The target was a DUF1508 domain-containing protein, and the binder was a nanobody. The site lay across several strands of the target and their neighbouring loops, and mixed charged, polar and hydrophobic side chains.

Target sequence: MSGWFELKQYGSGAFRFLLKSRDAQTMLQSDRYPCRDSAEAAIALFRTHCASANHYEKKIAPGGKSYFNLKAGKEVILVSHLYDSEPTRESAIEAIMQAGTSERVELLSV

Starting nanobody sequence: QVQLVESGGGLVQPGRSLRLSCAASGYPLSYNSTAWYRQAPGKQRELVASIFKGGETEYADSVKGRFTISRDNGKNTVYLQMNSLKPEDTAVYYCNVGVGDYWGQGTQVTVSS

Here is the predicted structure of the unmutated complex.
């Protein structure tokens, strides 16, 4: 199983990371981080926690759509976007658990 | 369903102040970054200010020292305090949530004599 991370810089210097599948589909887009170092630290933290199902806190938003929090202990280290259904969220979590341990990171400029 | 509602826009004279609000429902802002963008007629949308998960803020050079972004966790709302307004600040102002890339409908700010 191989996927990779992409670091993307936006506008005023803020960064995001994306987790890409082998087929180059975006599996996850992170929040914005203020600098490259904070985005890289976020990748490292994500990588070390993403492979264990019990690190995923499954949530339902007030409108009924599904999302998850990835946790390190009590700390929420990543919040997902909203999924249309619980099965869709579960499929995404399973794929993320497998691809998110990748050590490959590619820098993309905007 | 995620809804972002911007408010507080209006017509003001140069040098005056406005405070914009972005109230979110259907998605918590507490673990998320929020940014204000603006778009003047015929121009591309541009970043004005950001507040990150940890509370750090960043501003476009054109607004530094005049605008302040802040967040009220209890009200799930982000604010933009706009002081010393100039005609160049005239635009529709949009709120954007980083995760999921959700946008509001915008609020018009017009600065003219």
């Amino acid at each position: 199983m191989s996927g990779w991370f992409e670091l993307k810089q936006y506008g005023s210097g803020a960064f995001r990371f994306l987790l890409k599948s082998r087929d180059a589909q975006t599996m996850l887009q992170s929040d914005r981080y203020p600098c490259r170092d904070s985005a890289e630290a976020a990748i490292a933290l994500f990588r070390t926690h993403c492979a264990s199902a019990n690190h995923y806190e499954k949530k339902i938003a007030p409108g009924g759509k599904s999302y998850f929090n990835l946790k390190a202990g009590k700390e929420v280290i990543l919040v997902s976007h909203l999924y249309d259904s619980e099965p869709t969220r579960e499929s995404a979590i399973e794929a993320i658990m497998q691809a998110g341990t990748s050590e490959r990171v590619e820098l993309l400029s905007v | 369903q995620v809804q972002l509602v911007e408010s507080g826009g209006g017509l003001v004279q140069p040098g005056r102040s406005l405070r914009l609000s972005c109230a979110a429902s259907g998605y918590p802002l507490s673990y998320n970054s929020t940014a204000w963008y603006r778009q003047a007629p015929g121009k591309q949308r541009e970043l004005v200010a950001s507040i990150f998960k940890g509370g750090e803020t960043e501003y476009a050079d054109s607004v530094k020292g005049r605008f302040t972004i802040s967040r009220d966790n209890g009200k799930n709302t982000v604010y933009l305090q706009m002081n010393s307004l100039k005609p160049e600040d005239t635009a529709v102002y949009y709120c954007n949530v980083g995760v999921g890339d959700y946008w509001g409908q915008g609020t018009q700010v017009t600065v003219s004599s």

All structures and mutational effects described here came from computational prediction, and none was measured. Residues were numbered sequentially along each chain, without an antibody numbering scheme. Every mutation was made in the nanobody, on the best design up to that point, called the working design.

Round 1 put arginine in place of Lys53, a CDR2 residue that hydrogen-bonded to the backbone of target Val76. Affinity was predicted to increase, and the variant became the working design. Arg53 kept that bond and also packed against target Ile77 and bonded to its backbone. The broad guanidinium group probably spanned neighbouring backbone carbonyls better than lysine's single amine.

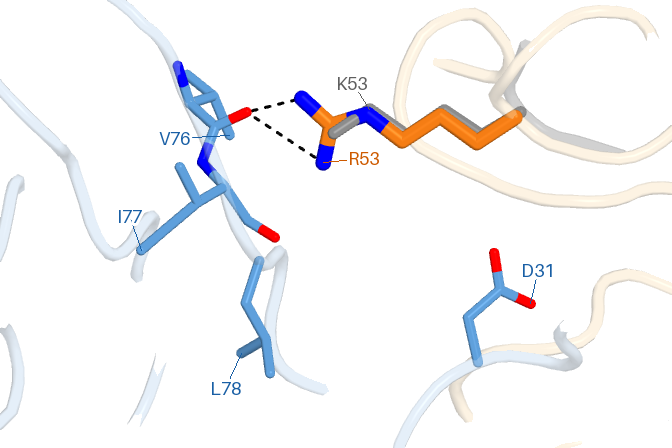
Arginine in place of Lys53 near target Val76 and Ile77, with the old side chain gray, the new one orange and target residues blue. Throughout, dashed lines are the polar contacts of just the one model drawn; the text follows the consensus of the predictions, so the two can differ.

Round 2 introduced leucine in place of Glu58, which only grazed target Ser12 and Pro34 from CDR2. With this mutation, the modelled binder held the target about as firmly, and the working design was unchanged. Leu58 found no lasting contact, so the exchange apparently cost little and added little.

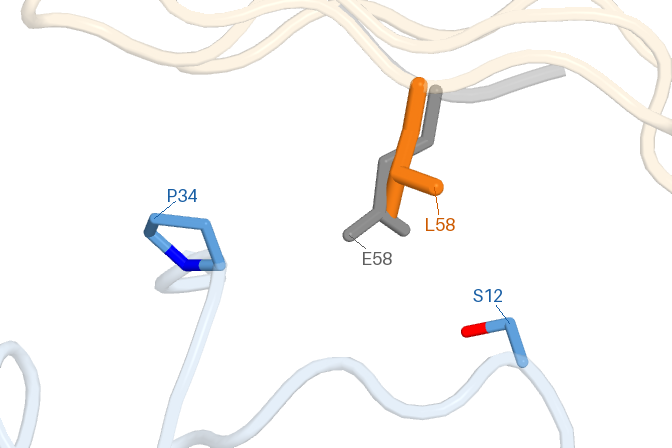
Leucine in place of Glu58, beside target Ser12 and Pro34.

Round 3 combined glutamine in place of Glu58 with two CDR3 mutations, proline in place of Val99 and isoleucine in place of Tyr102. Val99 had rested on target Asp31, Ser80 and His81, while Tyr102 had packed on target Leu82 and bonded to its backbone. The predicted grip tightened, and all three were carried forward. Gln58 packed on target Pro34 and bonded to its backbone. Pro99 kept valine's contacts, added target Ser30 and made backbone hydrogen bonds to target Arg16 and Gln29. Ile102 largely lost touch with Leu82, but binder Asp101 gained a salt bridge to Arg16. Proline may have stiffened the loop in a useful shape, although its contribution was not isolated.

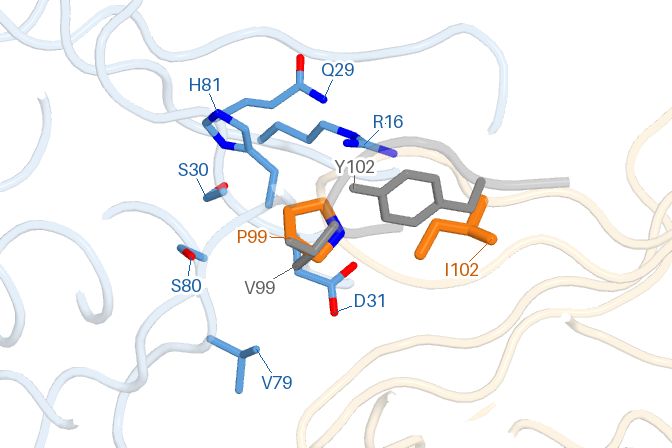
Proline in place of Val99 and isoleucine in place of Tyr102, with target Arg16, Gln29, Ser30, Asp31, Ser80 and His81.

Round 4 tested tyrosine in place of Gly26, alanine in place of Asn32 and threonine in place of Asp101. In CDR1, Gly26 had brushed target Ala61, Pro62 and Tyr67, and Asn32 had brushed target Asp31 and Val79; Asp101 had paired with target Arg16. Versus the working design, this was predicted to be about as good a binder, and it was not adopted. Tyr26 packed against the residues glycine had merely approached, Ala32 contributed little, and Thr101 lost the salt bridge. Gain and loss may have cancelled.

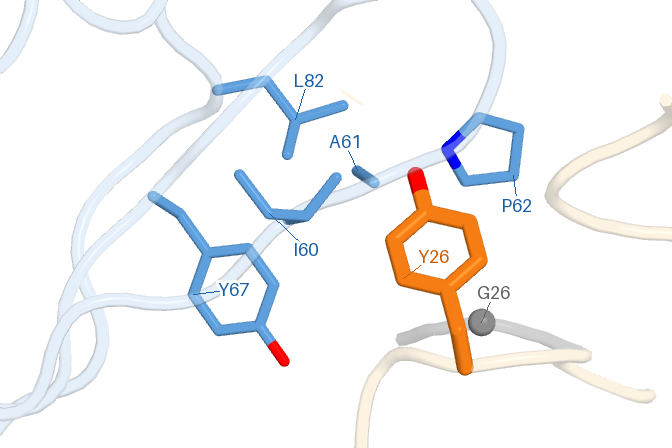
Tyrosine in place of Gly26, near target Ala61, Pro62 and Tyr67.

Round 5 used tryptophan in place of Phe52, glycine in place of Asn96 and valine in place of Pro99. The CDR2 ring of Phe52 had lain against target Ala14, Arg32, Tyr33 and Pro34. In CDR3, Asn96 had hydrogen-bonded to Arg32, and Pro99 had made the contacts gained and kept in round 3. Following these mutations, predicted binding was greatly reduced, and they were discarded. The complex could not be modelled reliably. Crowding by tryptophan and a more flexible CDR3 were both plausible causes.

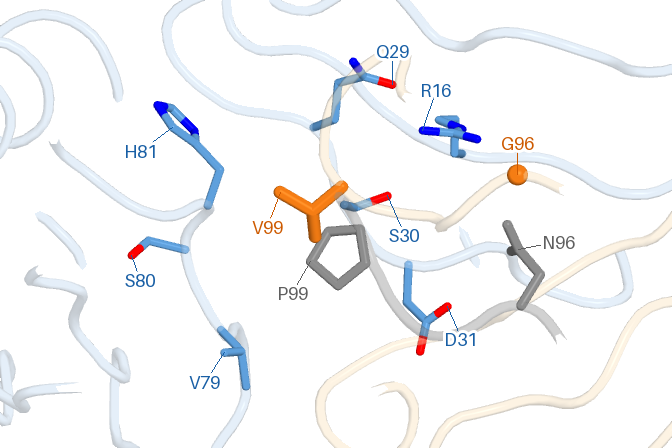
Valine in place of Pro99 and glycine in place of Asn96, with target Arg16, Gln29, Asp31 and His81.

Round 6 brought tyrosine in place of Ser33, valine in place of Thr34 and aspartate in place of Phe52. In CDR1, Ser33 had hydrogen-bonded to target Asp31 and Arg32, and Thr34 had lightly touched Arg32; Phe52 had covered the adjoining stretch. After these mutations, the binder was expected to bind far more loosely, and the working design stood. No dependable binding arrangement emerged. Tyrosine may have been too large for serine's space, and aspartate could hardly reproduce the packing of a ring.

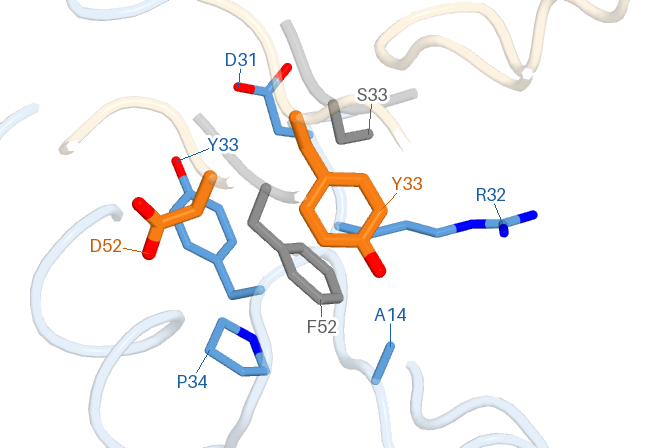
Tyrosine in place of Ser33 and aspartate in place of Phe52, by target Asp31, Arg32, Tyr33 and Pro34.

Round 7 placed leucine in place of Ser33, isoleucine in place of Phe52 and serine in place of Asp101. The old residues had respectively bonded to target Asp31 and Arg32, packed along the Arg32 to Pro34 loop, and paired with target Arg16. Affinity was predicted to fall sharply, and the variant was set aside. Its placement on the target was uncertain. Losing a hydroxyl, a flat ring and a charge together probably removed too much support.

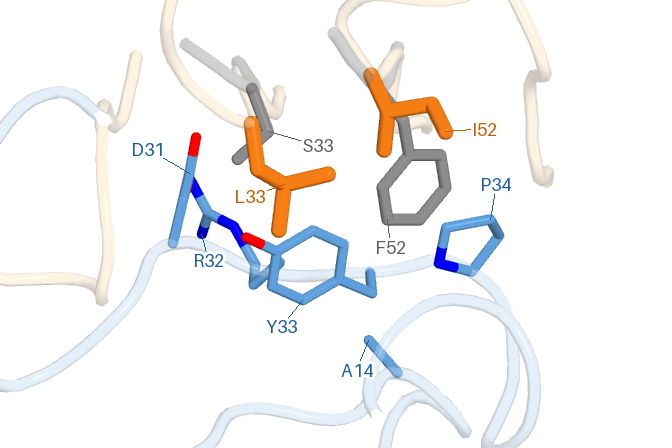
Isoleucine in place of Phe52 and leucine in place of Ser33, laid onto the earlier design's pose near target Asp31, Arg32, Tyr33 and Pro34.

Round 8 tried glutamate in place of Gly98, a CDR3 residue in marginal contact with target Arg16, Asp31 and Arg32. With glutamate, the modelled binder held the target less firmly, and glycine stayed. Glu98 formed a salt bridge to Arg16 and packed on Asp31 and Arg32, but binder Ser33 lost its bond to Arg32, and binder Leu47 and Arg53 lost packing. Fitting a long, charged side chain here probably disturbed more than the salt bridge repaid.

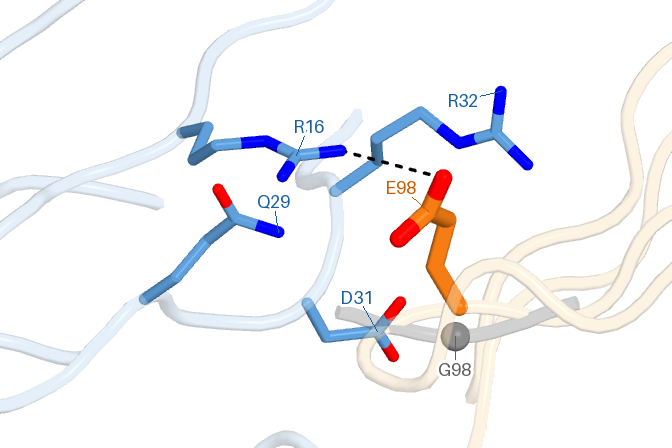
Glutamate in place of Gly98, among target Arg16, Asp31 and Arg32.

Round 9 examined aspartate in place of Ser33, the hydrogen-bonding partner of target Asp31 and Arg32. The predicted grip loosened, and serine was retained. Asp33 gained a salt bridge to Arg32 but sat close to the like charge of Asp31. A neutral hydroxyl could serve both oppositely charged neighbours, whereas a carboxylate probably repelled one of them.

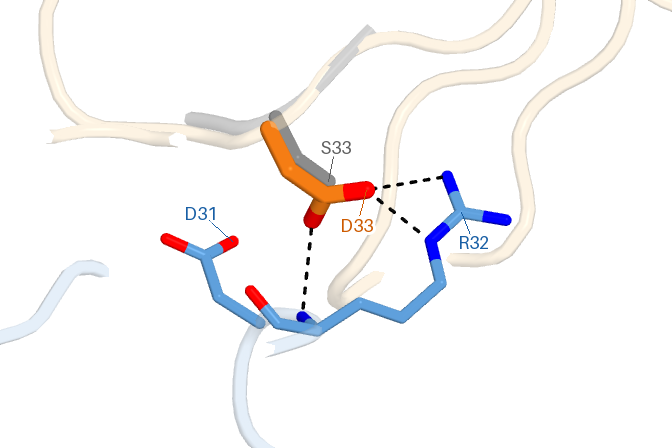
Aspartate in place of Ser33, next to target Asp31 and Arg32.

Round 10 combined leucine in place of Asn32, alanine in place of Gly98 and serine in place of Gly100. All three old residues had made only glancing contact: Asn32 with target Asp31 and Val79, Gly98 with target Arg16, Asp31 and Arg32, and Gly100 with target His81. The variant was predicted to be a stronger binder than the working design, and replaced it. Leu32 packed on Asp31 and Val79. Ala98 packed on Asp31 and Arg32, with its backbone bonded to Arg16, and Ser100 rested on target Leu82 and bonded to its backbone. Although binder Ser33 lost its bond to Arg32, these neutral side chains together appeared to fill gaps without crowding.

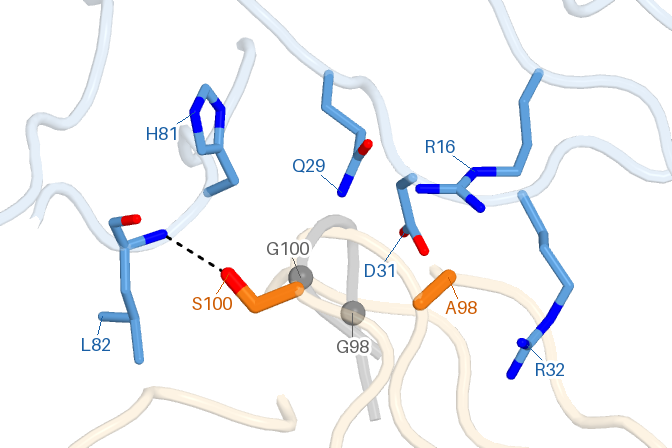
Alanine in place of Gly98 and serine in place of Gly100, with target Arg16, Asp31, Arg32, His81 and Leu82.

Round 11 introduced glutamine in place of Thr34, threonine in place of Phe52 and glycine in place of Ser100. Thr34 had skimmed target Arg32, Phe52 had packed on target Arg32, Tyr33 and Pro34, and Ser100 had engaged target Leu82. Following these mutations, computed binding was much reduced, and none was kept. No trustworthy complex was obtained. Loss of the ring was again a suspect, though not the only one.

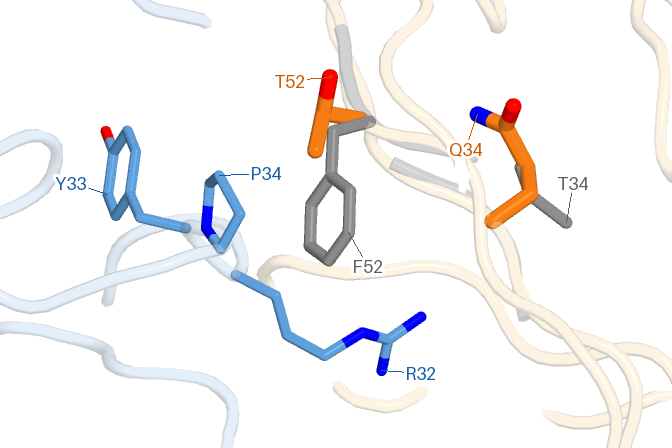
Threonine in place of Phe52 and glutamine in place of Thr34, laid onto the earlier design's pose by target Arg32, Tyr33 and Pro34.

Round 12 tested proline in place of Gly26, asparagine in place of Tyr31 and phenylalanine in place of Ala98. Gly26 had sat loosely by target Ala61, Pro62 and Tyr67, Tyr31 had covered target Val76 and Val79, and Ala98 had fitted against target Arg16, Asp31 and Arg32. The binder was then expected to bind far more loosely, and the variant was dropped. Pro26 touched Pro62, Asn31 bonded to Tyr67, and Phe98 packed on alanine's former partners. However, position 31 no longer covered the valines, and binder Pro28 and Leu32 also lost packing, suggesting that CDR1 had become poorly seated.

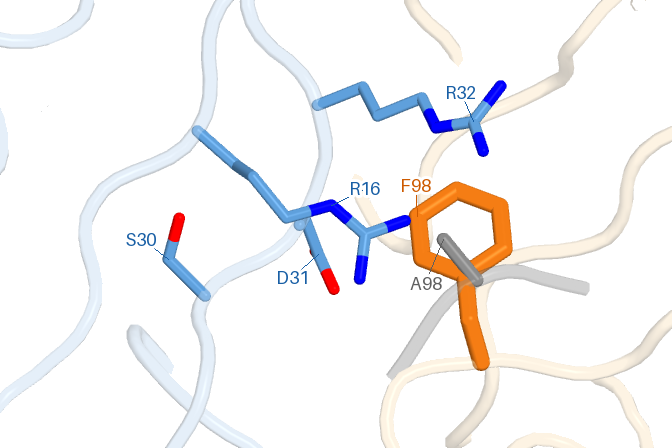
Phenylalanine in place of Ala98, among target Arg16, Ser30, Asp31 and Arg32.

Round 13 put glutamate in place of Ala98, whose methyl group lay against target Asp31 and Arg32. Affinity was predicted to decrease, and alanine remained. Glu98 formed salt bridges to target Arg16 and Arg32 and bonded to target Tyr10, while binder Asn96 lost its backbone bond to Arg32 and Leu47 left target Ser12. As in round 8, the ion pairing probably did not cover the cost of rearranging the interface and shedding water from the charge.

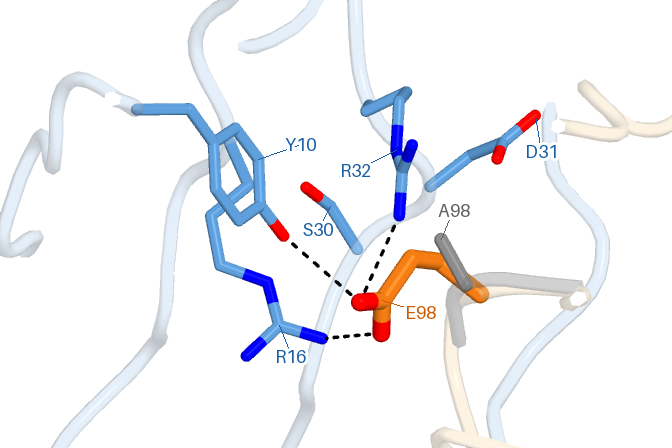
Glutamate in place of Ala98, with target Tyr10, Arg16, Asp31 and Arg32.

Round 14 used glycine in place of Ala98, threonine in place of Pro99 and glycine in place of Ser100. This CDR3 stretch had contacted target Arg16, Gln29 through Arg32, His81 and Leu82. With these mutations, the modelled binder held the target less firmly, and they were not retained. Gly98 kept only the backbone bond to Arg16. Thr99 bonded to Asp31 instead of Gln29 and packed on target Ser80 and His81, while Gly100 lost Leu82. The loop was probably both more flexible and less well packed.

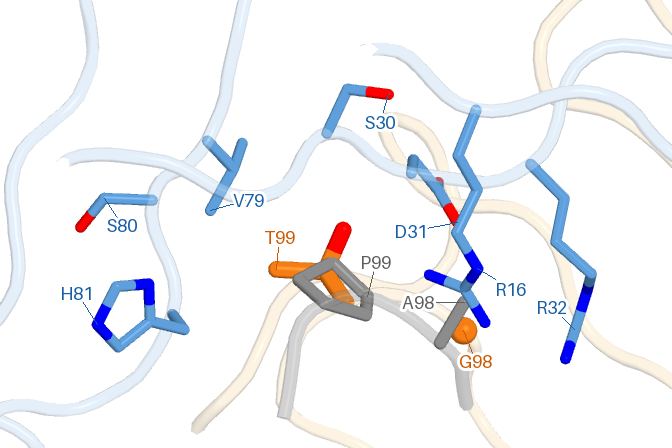
Threonine in place of Pro99 and glycine in place of Ala98, near target Arg16, Asp31, Arg32, Ser80 and His81.

Round 15 brought leucine in place of Phe52, phenylalanine in place of Arg53 and glutamate in place of Asn96. Phe52 had packed on target Arg32, Tyr33 and Pro34, Arg53 had bonded to the backbone of target Val76 and Ile77, and Asn96 had bonded to Arg32. The predicted grip loosened greatly, leaving the working design in place. Leu52 reached only Pro34, and Phe53, with no side-chain hydrogen-bond donor, scarcely met Val76. A salt bridge from Glu96 to Arg32 apparently could not compensate.

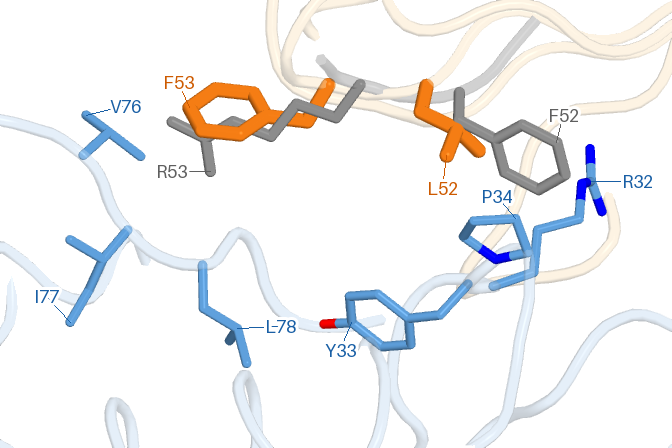
Leucine in place of Phe52 and phenylalanine in place of Arg53, with target Arg32, Tyr33, Pro34, Val76 and Ile77.

Round 16 combined tryptophan in place of Tyr27, phenylalanine in place of Leu32 and methionine in place of Asp101. In CDR1, Tyr27 had packed on target Tyr67, Val79 and Leu82 and bonded to the backbone of target Ser80, and Leu32 had touched target Asp31 and Val79. Asp101 had paired with target Arg16. Versus the working design, this was predicted to be a far weaker binder, and it was rejected. The modelled complex was too uncertain to read, but two enlarged side chains may have crowded the surface around Val79.

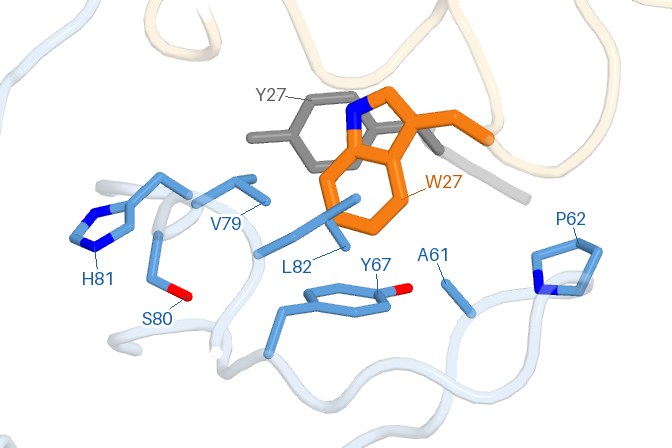
Tryptophan in place of Tyr27, by target Tyr67, Val79, Ser80 and Leu82.

Round 17 tried only histidine in place of Tyr27, the partner of target Tyr67, Val79, Ser80 and Leu82. Following this mutation, predicted binding was reduced, and tyrosine was kept. His27 retained just the Tyr67 contact, and binder Val2 and Pro28 lost their packing too. The shorter, more polar ring probably could neither cover the hydrophobic patch nor reach the Ser80 backbone.

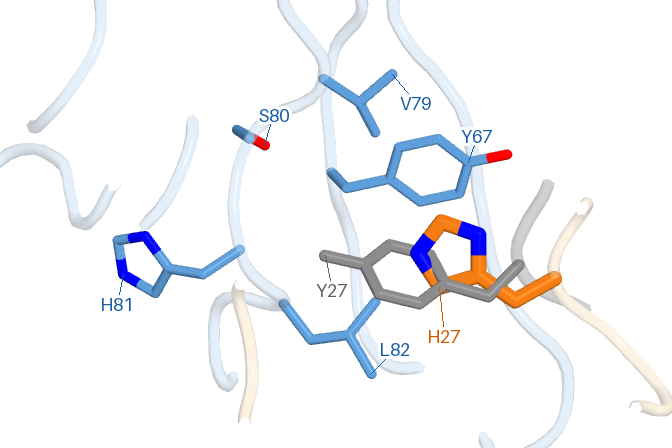
Histidine in place of Tyr27, beside target Tyr67, Val79, Ser80 and Leu82.

Round 18 introduced phenylalanine in place of Pro28, aspartate in place of Pro99 and glycine in place of Ser100. Pro28 in CDR1 had packed on target Tyr67 and Val79, Pro99 had contacted target Gln29, Ser30, Asp31 and His81, and Ser100 had engaged target Leu82. After these mutations, the binder was expected to bind much more loosely, and none was adopted. No convincing complex formed in the prediction. Removing both prolines may have slackened the loops, and Asp99 may have been repelled by Asp31.

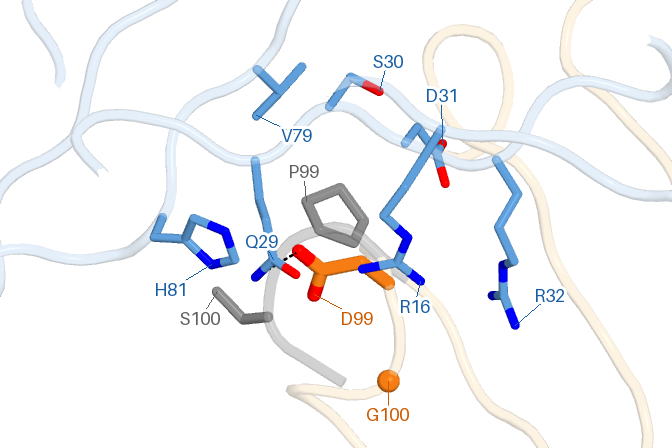
Aspartate in place of Pro99 and glycine in place of Ser100, near target Gln29, Ser30, Asp31 and His81.

The best design overall was that of round 10, which carried Leu32, Arg53, Gln58, Ala98, Pro99, Ser100 and Ile102. It was predicted to bind far more strongly than the starting nanobody, and its interface was modelled with confidence.

Final sequence: QVQLVESGGGLVQPGRSLRLSCAASGYPLSYLSTAWYRQAPGKQRELVASIFRGGETQYADSVKGRFTISRDNGKNTVYLQMNSLKPEDTAVYYCNVAPSDIWGQGTQVTVSS

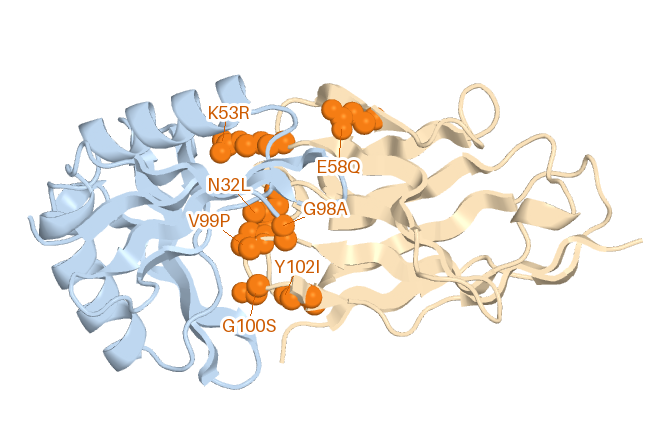
The final complex, with the target pale blue, the binder pale orange and side chains that differ from the start as orange spheres.

Overall, the predictions favored hydrophobic cover from CDR1 over target Tyr67, Val76, Val79 and Leu82, supplied by binder Tyr27, Pro28, Tyr31 and Leu32, with tyrosine preferred to histidine at position 27. In CDR2, they favored arginine at 53 to bond with the target backbone, and phenylalanine at 52 against target Arg32, Tyr33 and Pro34. Every variant lacking that phenylalanine fared far worse, although each carried other mutations as well.

Around target Arg16, Asp31 and Arg32, the predictions favored compact, neutral binder residues: serine at 33, asparagine at 96 and the Ala98, Pro99, Ser100 stretch, which continued to target Leu82. Only position 33 and glutamate at 98 were tested singly there. Binder Asp101 supplied a salt bridge to Arg16, but added acidic residues at 33 or 98 were disfavored even when they paired with arginines. Combinations that forced large rings into snug positions or stripped CDR3 of its proline were also best avoided.